The target is a peptidyl-prolyl cis-trans isomerase.

Target sequence: MSVQLPTATGSFGDKPEISFPTPNAPEGLQVEVLEQGTGDTVEVGQTIVVNYLGQSWGGGVFDNSWDRGQTISFPIGVGMVIGGWDEGLPGKQIGSRVLLSIPPELGYGPRGVPQAGIGPNATLVFVVDIVGVE

Starting antibody Fv, heavy and light chains, each numbered sequentially from its own first residue: VH: QVQLQQSGGGLVQPGGSMKIFCAASGFRKDFIFSDWVRQSPEKGLEWVAEIVLVIGKFETYYAESVKGRFTITRDDSKSRMSLQMNSLRAEDTGIYYCSGERRLLDYWGQGTTVTVSS VL: DIQLTQTPLSLPVSLGDQASISCRSSQSLEDDNGNNNLHWYLQKPGQSPKLLIYKASERESGVPDRFSGSGSGTDFTLKISSVEAEDLGVYFCSQFSYPMTFGGGTKLEIK

Computed backbone of the complex, before any changes:
């Protein structure tokens, strides 16, 4: 069977709702461009500006930028975010909506961040809108 | 590869304050978690505080015994973590280890002794 | 808070002996993915702790295969098949649910 990835409602700019196809997450990092942007390609070390929503596979949303009402910015590919973002976002075009399925070894590992709603050994699903570069 | 070098510590009176430091040399960018863990003969190993990188920002968490008195700070531009300890008590005496983690407290500093005594 | 209880507190051995150390958790450490989130550390005299075993049974890189971990739920065991002088020190189990806690330690020492 091919890998089944979550779906997300809405388009670039809209707060998505994620639907999971199965109870069990796929192995390894999975990256799907849900909406292809037309801007410049993101390169390692650039400070990118994103909207995002993060959710444990089969669980609840633990964080998102839309409810806070502002984007975040950070240098990509240099260890300022979890490994799944650093591996999955470089090479994408600005204006893209990207779905990431992030295995625990590229997320928060066996420790998790339980106080933030991220359990041990969690596979994390993100929808990331790459808004721009600063 | 990564080495954690601690500094600070020493003798302080009850009610006093102290700041201790942990500096990474070499490769430090991978730390999603940074912690302080202390050790005493009476309590063994005791987690004190953590600072964790959650989607581009730091979240901090504290053991109940130190909440409101201790503040953990991380400054990646200086490859440094610190612990500000206020209103110190005799039971805060111990060896303080800093730790950085890609998995589970993978890298530990050498320890620094904090002694709270009159 | 999750309490971890280690037995024995002291384990005198001769070199070459098998050693077995137990850790019991006040709550199950099995997560929704079936992993058992109990970890083992060794603190040699005068040193900081070092990770040996994670997720109950996985050896950290560079850890000799004479170390093995087993168990699930609330009951966990660390075994050393043939103790060497470099294995002496205090063994701690740990768990990382909030708040992080450690067992009281087991001192492995020469008879």
């Amino acid at each position: 069977m091919s890998v089944q990835l979550p779906t997300a409602t809405g388009s670039f700019g809209d707060k998505p709702e994620i639907s999971f196809p199965t109870p069990n997450a796929p192995e390894g990092l999975q990256v799907e461009v849900l909406e292809q942007g037309t801007g410049d390609t993101v390169e390692v070390g650039q400070t990118i500006v994103v909207n995002y929503l993060g959710q444990s596979w089969g669980g609840g949303v633990f964080d998102n930028s839309w409810d806070r009402g502002q984007t975040i910015s950070f240098p990509i590919g240099v260890g300022m975010v979890i490994g799944g973002w650093d591996e999955g976002l470089p090479g994408k075009q600005i204006g893209s909506r990207v779905l990431l399925s992030i295995p625990p070894e590229l997320g928060y590992g066996p420790r998790g961040v339980p106080q933030a709603g991220i359990g041990p050994n969690a596979t994390l699903v993100f929808v990331v809108d790459i808004v721009g570069v600063e | 590869q990564v080495q954690l070098q601690q500094s600070g510590g020493g003798l302080v009176q009850p009610g006093g304050s102290m700041k201790i430091f942990c500096a990474a040399s070499g490769f430090r960018k991978d730390f999603i978690f940074s912690d302080w863990v202390r050790q005493s003969p009476e309590k063994g190993l005791e987690w004190v505080a953590e600072i964790v990188l959650v989607i581009g920002k730091f979240e901090t968490y504290y053991a109940e015994s130190v909440k409101g008195r201790f503040t953990i700070t991380r400054d990646d531009s200086k490859s440094r973590m610190s612990l500000q300890m206020n209103s110190l008590r005799a039971e805060d005496t111990g060896i303080y280890y800093c730790s950085g983690e890609r998995r589970l407290l993978d890298y530990w500093g050498q320890g620094t002794t904090v002694t709270v005594s009159s | 808070d999750i309490q971890l209880t280690q037995t024995p507190l002291s384990l005198p051995v001769s070199l070459g002996d098998q050693a077995s150390i137990s850790c019991r958790s006040s709550q199950s450490l099995e997560d929704d993915n079936g992993n058992n989130n109990l970890h083992w550390y060794l603190q040699k005299p005068g040193q900081s702790p070092k990770l040996l075993i994670y997720k109950a049974s996985e050896r950290e890189s560079g850890v000799p295969d004479r170390f093995s971990g087993s168990g699930s739920g609330t009951d966990f065991t660390l075994k050393i098949s043939s103790v060497e002088a470099e294995d002496l020190g205090v063994y701690f189990c740990s768990q990382f649910s909030y708040p992080m806690t450690f067992g009281g330690g087991t001192k492995l020492e020469i008879k």

Every structure here is a computed model, and "better" or "worse" reflects predicted interface scores, not measured affinities.

Trial 1. Is p.Val54Ile + p.Arg103Asp, both in the heavy chain, deleterious to binding of the target?

Prediction: No; it is advantageous, and this becomes the best design so far. In CDR-H2, heavy Val54 lightly touches target Tyr108 and Val113; Ile54 adds light contact with target Asp63 and Ala116. In CDR-H3, heavy Arg103 sits beside target Arg111, and Asp103 touches that residue and target Pro110. Replacing a positive charge near Arg111 with a negative one may help, but the two changes are not separated.

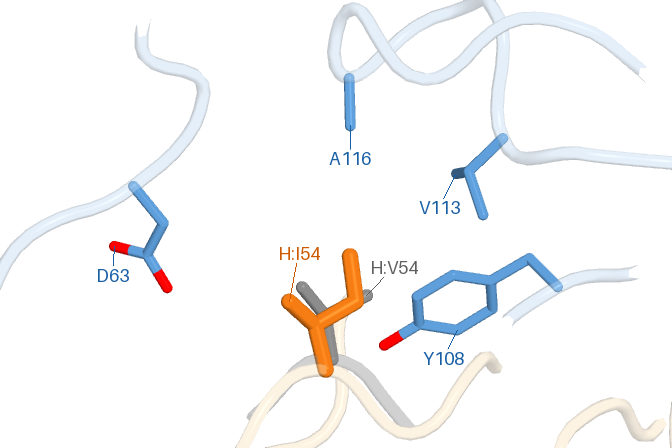
Heavy p.Val54Ile near target Asp63, Tyr108, Val113 and Ala116, with the old side chain in gray, the new one in orange and target residues in blue. In every panel, a dashed line is a polar contact in that particular model; the description keeps to bonds found in a majority of the models.

Trial 2. Tell me what heavy p.Phe33Tyr + p.Ile55Trp does to affinity for the target.

Prediction: Lowers it, so the best design so far stands. Heavy Phe33, in CDR-H1, packs against target Tyr108, Arg111 and Val113. Tyr33 gives up Val113 but hydrogen-bonds to the backbone of target Tyr108 and Gly112. In CDR-H2, heavy Ile55 lies against target Tyr52, Ile82, Trp85 and Phe126; Trp55 keeps these, also reaches Phe62, Tyr108 and Ile118, and hydrogen-bonds to Asp63. On paper the contacts grow, so they do not explain the loss. The larger Trp may simply fit poorly.

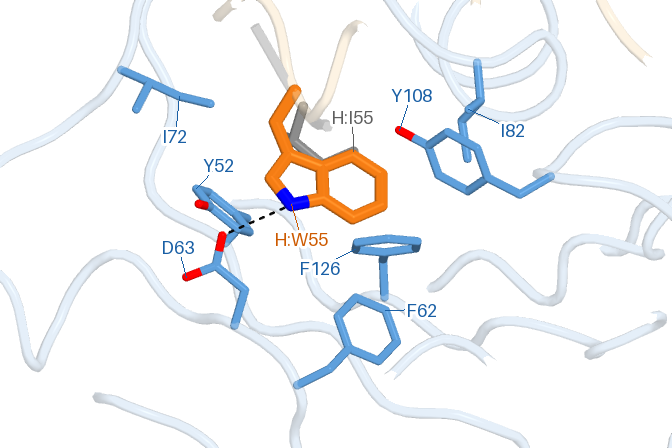
Heavy p.Ile55Trp with target Tyr52, Phe62, Asp63, Ile72, Ile82, Tyr108 and Phe126.

Trial 3. Would heavy p.Phe33Lys + p.Asp103Phe disrupt binding to the target?

Prediction: Yes, binding is disrupted, and the best design so far is kept. Heavy Lys33 hydrogen-bonds to the backbone of target Tyr108 and Gly112 and still packs on Tyr108, but loses Phe33's packing on target Arg111 and Val113. Its positive charge now sits close to that of Arg111, a plausible source of repulsion. Heavy Phe103 packs on target Pro110, where Asp103 made only light contact. In the light chain, Asn33 and Asn35 lose their contacts with target Asn121, while Lys55 trades packing on Pro110 for a hydrogen bond to Asn121.

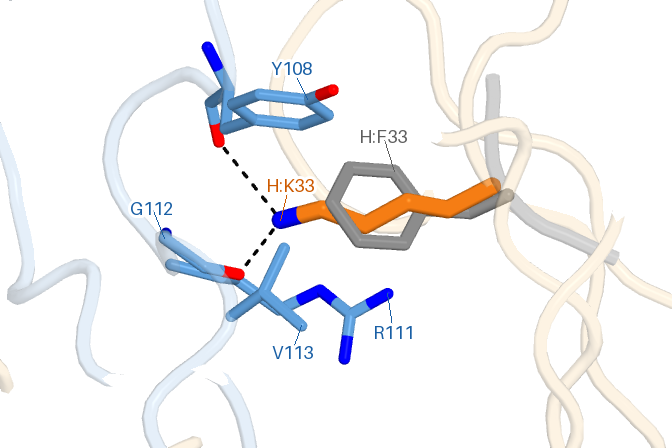
Heavy p.Phe33Lys with target Tyr108, Arg111, Gly112 and Val113.

Trial 4. Is light p.Asn37Gln + p.Ser97Glu deleterious to binding of the target?

Prediction: Yes, deleterious; the best design so far does not change. Light Asn37, in CDR-L1, packs on target Pro120 and hydrogen-bonds to target Asn121. Gln37 keeps the first contact and loses the second. In CDR-L3, light Ser97 and its replacement Glu97 both touch target Pro114 only lightly. Nearby, light Asp31 and Asn35 also lose their contacts with Asn121. Weaker polar contact there may contribute, but the contacts do not settle which change is responsible.

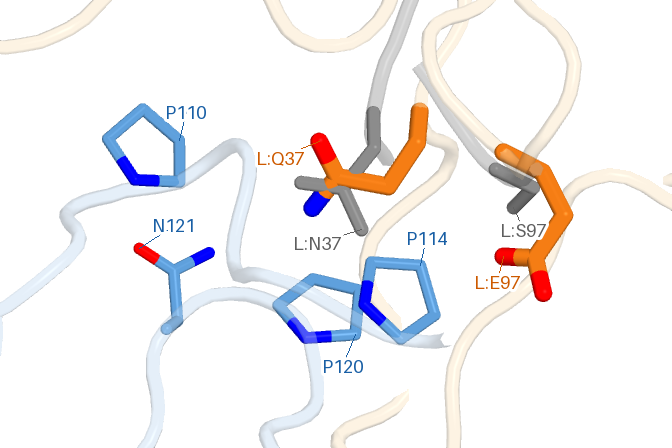
Light p.Asn37Gln and p.Ser97Glu with target Pro110, Pro114, Pro120 and Asn121.

Trial 5. Tell me what heavy p.Lys57Arg + light p.Met100Ile does to affinity for the target.

Prediction: Leaves it about unchanged, so the best design so far remains. Heavy Lys57, in CDR-H2, lies close to target Arg68, a like charge. Arg57 forms a salt bridge with target Asp63 and a hydrogen bond to target Tyr52, yet stays near Arg68. That remaining repulsion may offset the gains. In CDR-L3, light Met100 and Ile100 each make the same light contact with target Arg111.

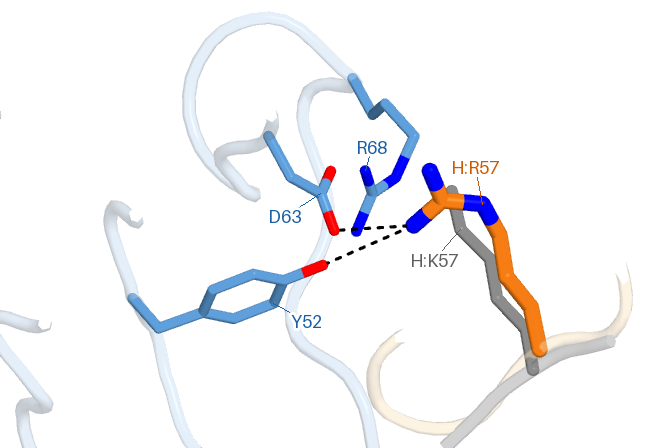
Heavy p.Lys57Arg with target Tyr52, Asp63 and Arg68.

Trial 6. Would heavy p.Phe33Ile + light p.Asn37Tyr disrupt binding to the target?

Prediction: Yes, binding is disrupted, and the best design so far stays in place. Heavy Phe33 packs on target Tyr108, Arg111 and Val113; Ile33 keeps only Arg111. Light Tyr37 still packs on target Pro120 but lacks Asn37's hydrogen bond to target Asn121, and light Asp31, Asn33 and Asn35 lose their contacts with Asn121 too. Losing the aromatic ring at heavy 33 may matter, though the light-chain change could share the blame.

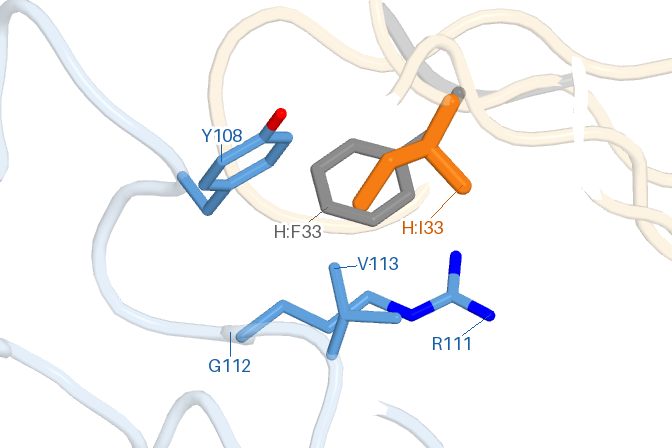
Heavy p.Phe33Ile with target Tyr108, Arg111, Gly112 and Val113.

Trial 7. Is heavy p.Gly56Thr + p.Phe58Leu deleterious to binding of the target?

Prediction: No; it is advantageous, and this is the new best design so far. Both positions are in CDR-H2. Heavy Gly56 only lightly touches target Phe74, Met80 and Val81, whereas Thr56 packs on Phe74. Neither Phe58 nor Leu58 has a steady target contact. Heavy Ile55 also gains a hydrogen bond from its backbone to target Tyr108. Giving position 56 a side chain probably supplies the new packing, but the pair earns the result together.

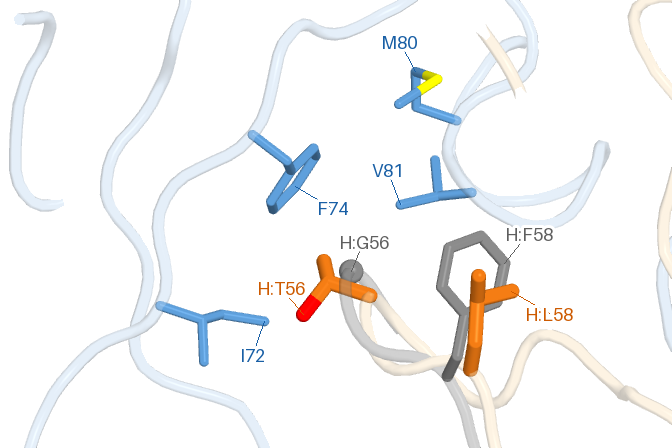
Heavy p.Gly56Thr and p.Phe58Leu with target Ile72, Phe74, Met80 and Val81.

Trial 8. Tell me what heavy p.Phe33Ile + p.Val52Asp does to affinity for the target.

Prediction: Lowers it, by a large margin, so the best design so far is retained. Heavy Phe33 packs on target Tyr108, Arg111 and Val113, and heavy Val52, in CDR-H2, packs on Val113. With both replaced, the model no longer places the antibody reliably, so no new contacts can be read. Asp52 puts a charge where a nonpolar side chain met nonpolar Val113, which is a likely penalty, but Ile33 arrives with it.

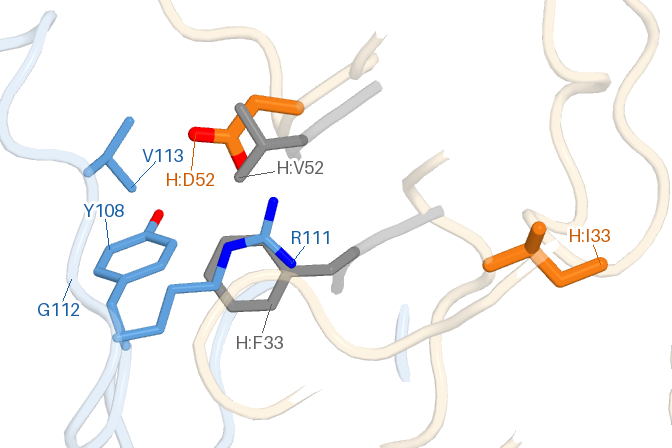
Heavy p.Phe33Ile and p.Val52Asp, laid onto the earlier design's pose, with target Tyr108, Arg111, Gly112 and Val113.

Trial 9. Would heavy p.Leu53Ala + p.Asp103Gly disrupt binding to the target?

Prediction: No, binding looks about the same, and the best design so far carries on. Heavy Leu53, in CDR-H2, packs on target Val81 and hydrogen-bonds through its backbone to target Tyr108. The smaller Ala53 loses the packing and keeps the hydrogen bond. Heavy Asp103 packs on target Pro110; Gly103 instead makes a backbone hydrogen bond to target Arg111. Heavy Ile55 also gains packing on target Ile82. These gains may balance the loss at 53.

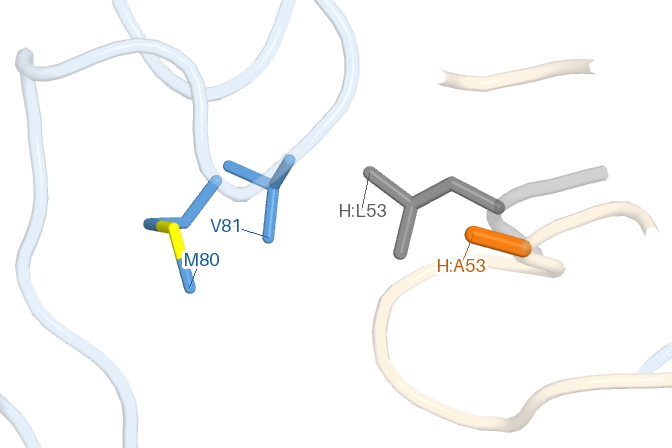
Heavy p.Leu53Ala with target Met80 and Val81.

Trial 10. Is heavy p.Asp30Ala + light p.Phe96Trp deleterious to binding of the target?

Prediction: No; it is advantageous, and the pair is carried forward as the best design so far. Heavy Asp30, in CDR-H1, has no steady target contact. Ala30 packs on target Met80 and shares a backbone-to-backbone hydrogen bond with target Gly79, which neighboring heavy Lys29 now also packs against. In CDR-L3, light Phe96 packs on target Arg111, and Trp96 covers both Arg111 and Pro110. The larger aromatic surface may help, but the two changes are not separated.

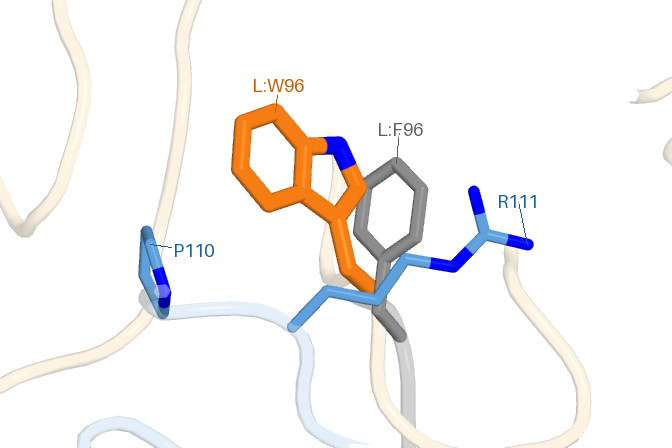
Light p.Phe96Trp with target Pro110 and Arg111.

Trial 11. Tell me what light p.Asn37Gly + p.Tyr98Pro does to affinity for the target.

Prediction: Leaves it about unchanged; the best design so far stands. Light Asn37 hydrogen-bonds to target Asn121, and Gly37, with no side chain, has no steady contact. In CDR-L3, light Tyr98 packs on target Gln115, while Pro98 packs on both Gln115 and Pro114. The added packing may make up for the lost hydrogen bond.

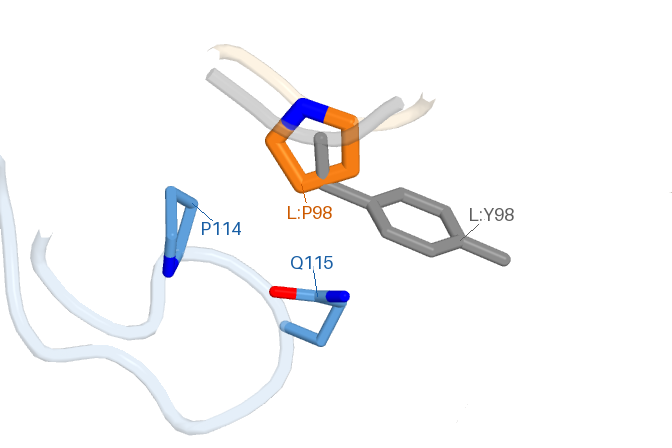
Light p.Tyr98Pro with target Pro114 and Gln115.

Trial 12. Would heavy p.Thr56Glu + light p.Asn33Gly disrupt binding to the target?

Prediction: No, binding looks much the same, and the best design so far is unchanged. Heavy Thr56 packs on target Phe74; Glu56 reaches both Phe74 and Ile72. Light Asn33, in CDR-L1, hydrogen-bonds to the backbone of target Asn121, a contact Gly33 cannot make with a side chain. Heavy Leu53 and Ile54 gain packing on target Val81 and Val113. Gains in the heavy chain may offset the light-chain loss.

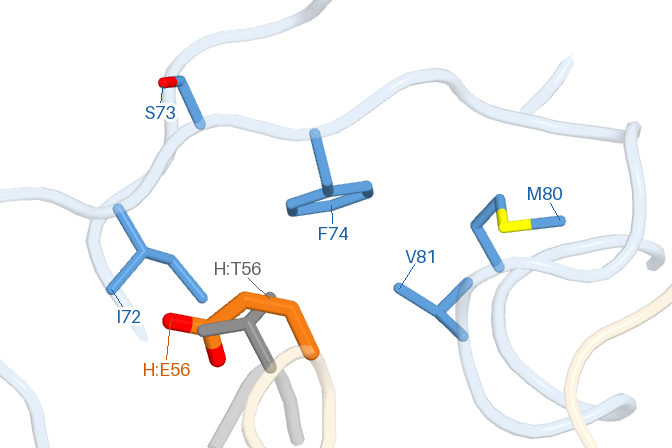
Heavy p.Thr56Glu with target Ile72, Ser73, Phe74, Met80 and Val81.

Trial 13. Is heavy p.Asp103Lys + p.Leu104Tyr deleterious to binding of the target?

Prediction: No, it is roughly neutral, and the best design so far is kept. Heavy Asp103 lightly touches target Gly83, Glu105 and Leu106; Lys103 forms a salt bridge with target Glu87, as opposite charges can. Next to it in CDR-H3, Leu104 and Tyr104 both pack on target Glu105 and Pro110. Heavy Arg102 gains a hydrogen bond to the backbone of target Gly79. The contacts do not show why these additions bring no predicted benefit.

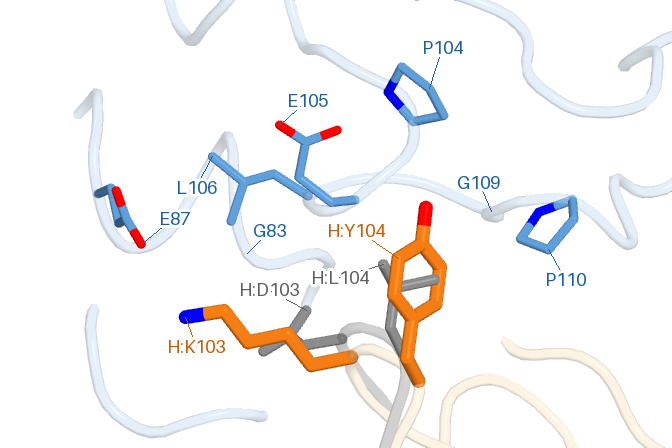
Heavy p.Leu104Tyr and p.Asp103Lys with target Gly83, Glu87, Pro104, Glu105, Leu106, Gly109 and Pro110.

Trial 14. Tell me what heavy p.Ile54Met + light p.Met100Glu does to affinity for the target.

Prediction: Leaves it about unchanged, so the best design so far stays. Heavy Ile54 lightly touches target Asp63, Tyr108, Val113 and Ala116. Met54 packs more firmly on Tyr108 and Val113 and reaches Ile118. Light Met100 brushes target Arg111, while Glu100 forms a salt bridge with it. Heavy Tyr61 also gains packing on Val113. Met keeps position 54 nonpolar, which may be why it is tolerated.

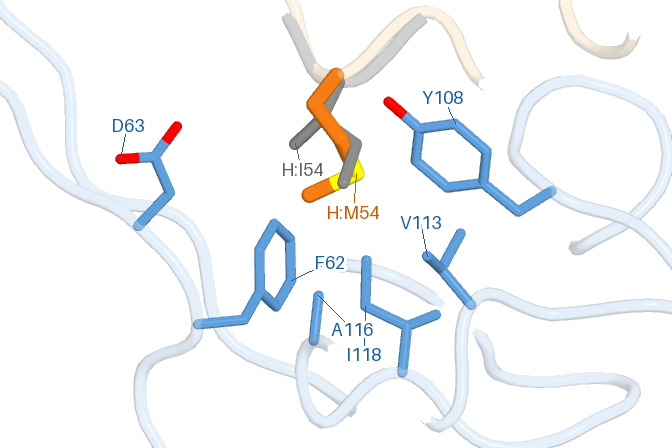
Heavy p.Ile54Met with target Phe62, Asp63, Tyr108, Val113, Ala116 and Ile118.

Trial 15. Would heavy p.Glu50Met + p.Ile54Leu disrupt binding to the target?

Prediction: No, binding looks about as before, and the best design so far remains. Heavy Glu50, in CDR-H2, packs on target Arg111 and forms a salt bridge with it; uncharged Met50 only touches it lightly. Heavy Leu54 packs on target Tyr108 and Ala116. Heavy Asp35 also pairs with Arg111 in the best design so far, which may cushion the loss of Glu50.

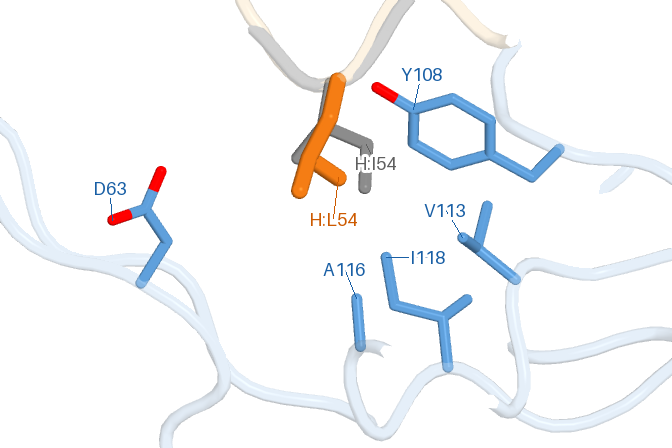
Heavy p.Ile54Leu with target Asp63, Tyr108, Val113, Ala116 and Ile118.

Trial 16. Is heavy p.Ile55Phe + p.Asp103Lys deleterious to binding of the target?

Prediction: Yes, strongly deleterious; the best design so far is not replaced. Heavy Ile55 and Phe55 both pack on target Tyr52, Trp85 and Phe126, and both hydrogen-bond through the backbone to target Tyr108. Heavy Lys103 packs on target Glu105 and Tyr108, while heavy Val52 loses its packing on Tyr108. Lys103 is tolerated beside Tyr104 in trial 13, so Phe55 is the likelier culprit, perhaps because of its size. The contacts alone do not account for so large a drop.

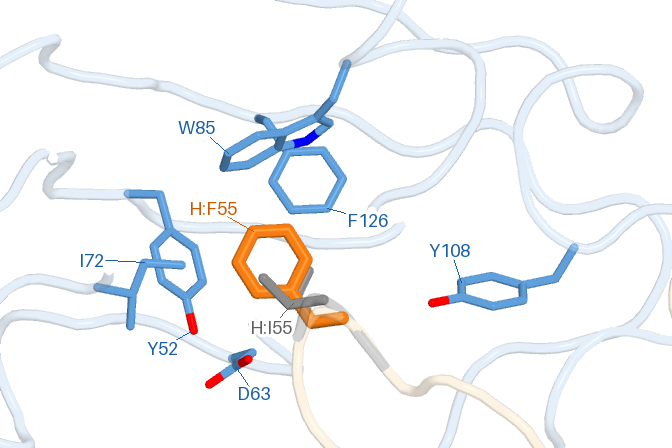
Heavy p.Ile55Phe with target Tyr52, Asp63, Ile72, Trp85, Tyr108 and Phe126.

The best design overall is the one from trial 10. It carries heavy p.Asp30Ala + p.Val54Ile + p.Gly56Thr + p.Phe58Leu + p.Arg103Asp and light p.Phe96Trp, and it is predicted to be far better than the start.

Final design, heavy and light chains: VH: QVQLQQSGGGLVQPGGSMKIFCAASGFRKAFIFSDWVRQSPEKGLEWVAEIVLIITKLETYYAESVKGRFTITRDDSKSRMSLQMNSLRAEDTGIYYCSGERDLLDYWGQGTTVTVSS VL: DIQLTQTPLSLPVSLGDQASISCRSSQSLEDDNGNNNLHWYLQKPGQSPKLLIYKASERESGVPDRFSGSGSGTDFTLKISSVEAEDLGVYFCSQWSYPMTFGGGTKLEIK

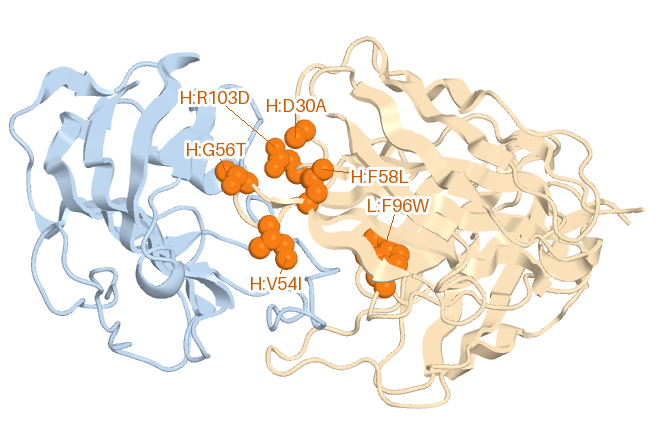
The whole final complex, with the target in pale blue, the binder in pale orange and the side chains that differ from the start as orange spheres.

What does this target want from a binder? The predictions favor a nonpolar heavy-chain surface against target Tyr108 and Val113. Phe is the safest choice at heavy 33: Tyr, Lys and Ile all appear only in losing pairs. Heavy 52 should probably stay nonpolar, since Asp there belongs to a pair that fails badly. Heavy 54 accepts Ile, Met or Leu. Heavy 55 faces target Tyr52, Trp85 and Phe126 and seems to want Ile, as both pairs with a larger aromatic lose.

Target Arg111 invites acids and aromatics. Heavy Asp35 and Glu50 pair with its charge, though Glu50 looks dispensable in the one pair that removes it, and Asp35 is never varied. Light Trp96 covers Arg111 and Pro110. A positive charge at heavy 33 is best avoided.

At the edges the demands loosen. Heavy 56 does well with a side chain that reaches target Phe74, whether Thr or Glu. Heavy 103 tolerates Asp, Gly or Lys in some pairs. Around target Asn121, small polar light-chain residues at 31, 33, 35 and 37 supply hydrogen bonds or packing. Gly at 33 or 37 is tolerated in its pair, while Gln and Tyr at 37 occur only in losing ones. Because every trial joins two changes, each of these lessons remains provisional.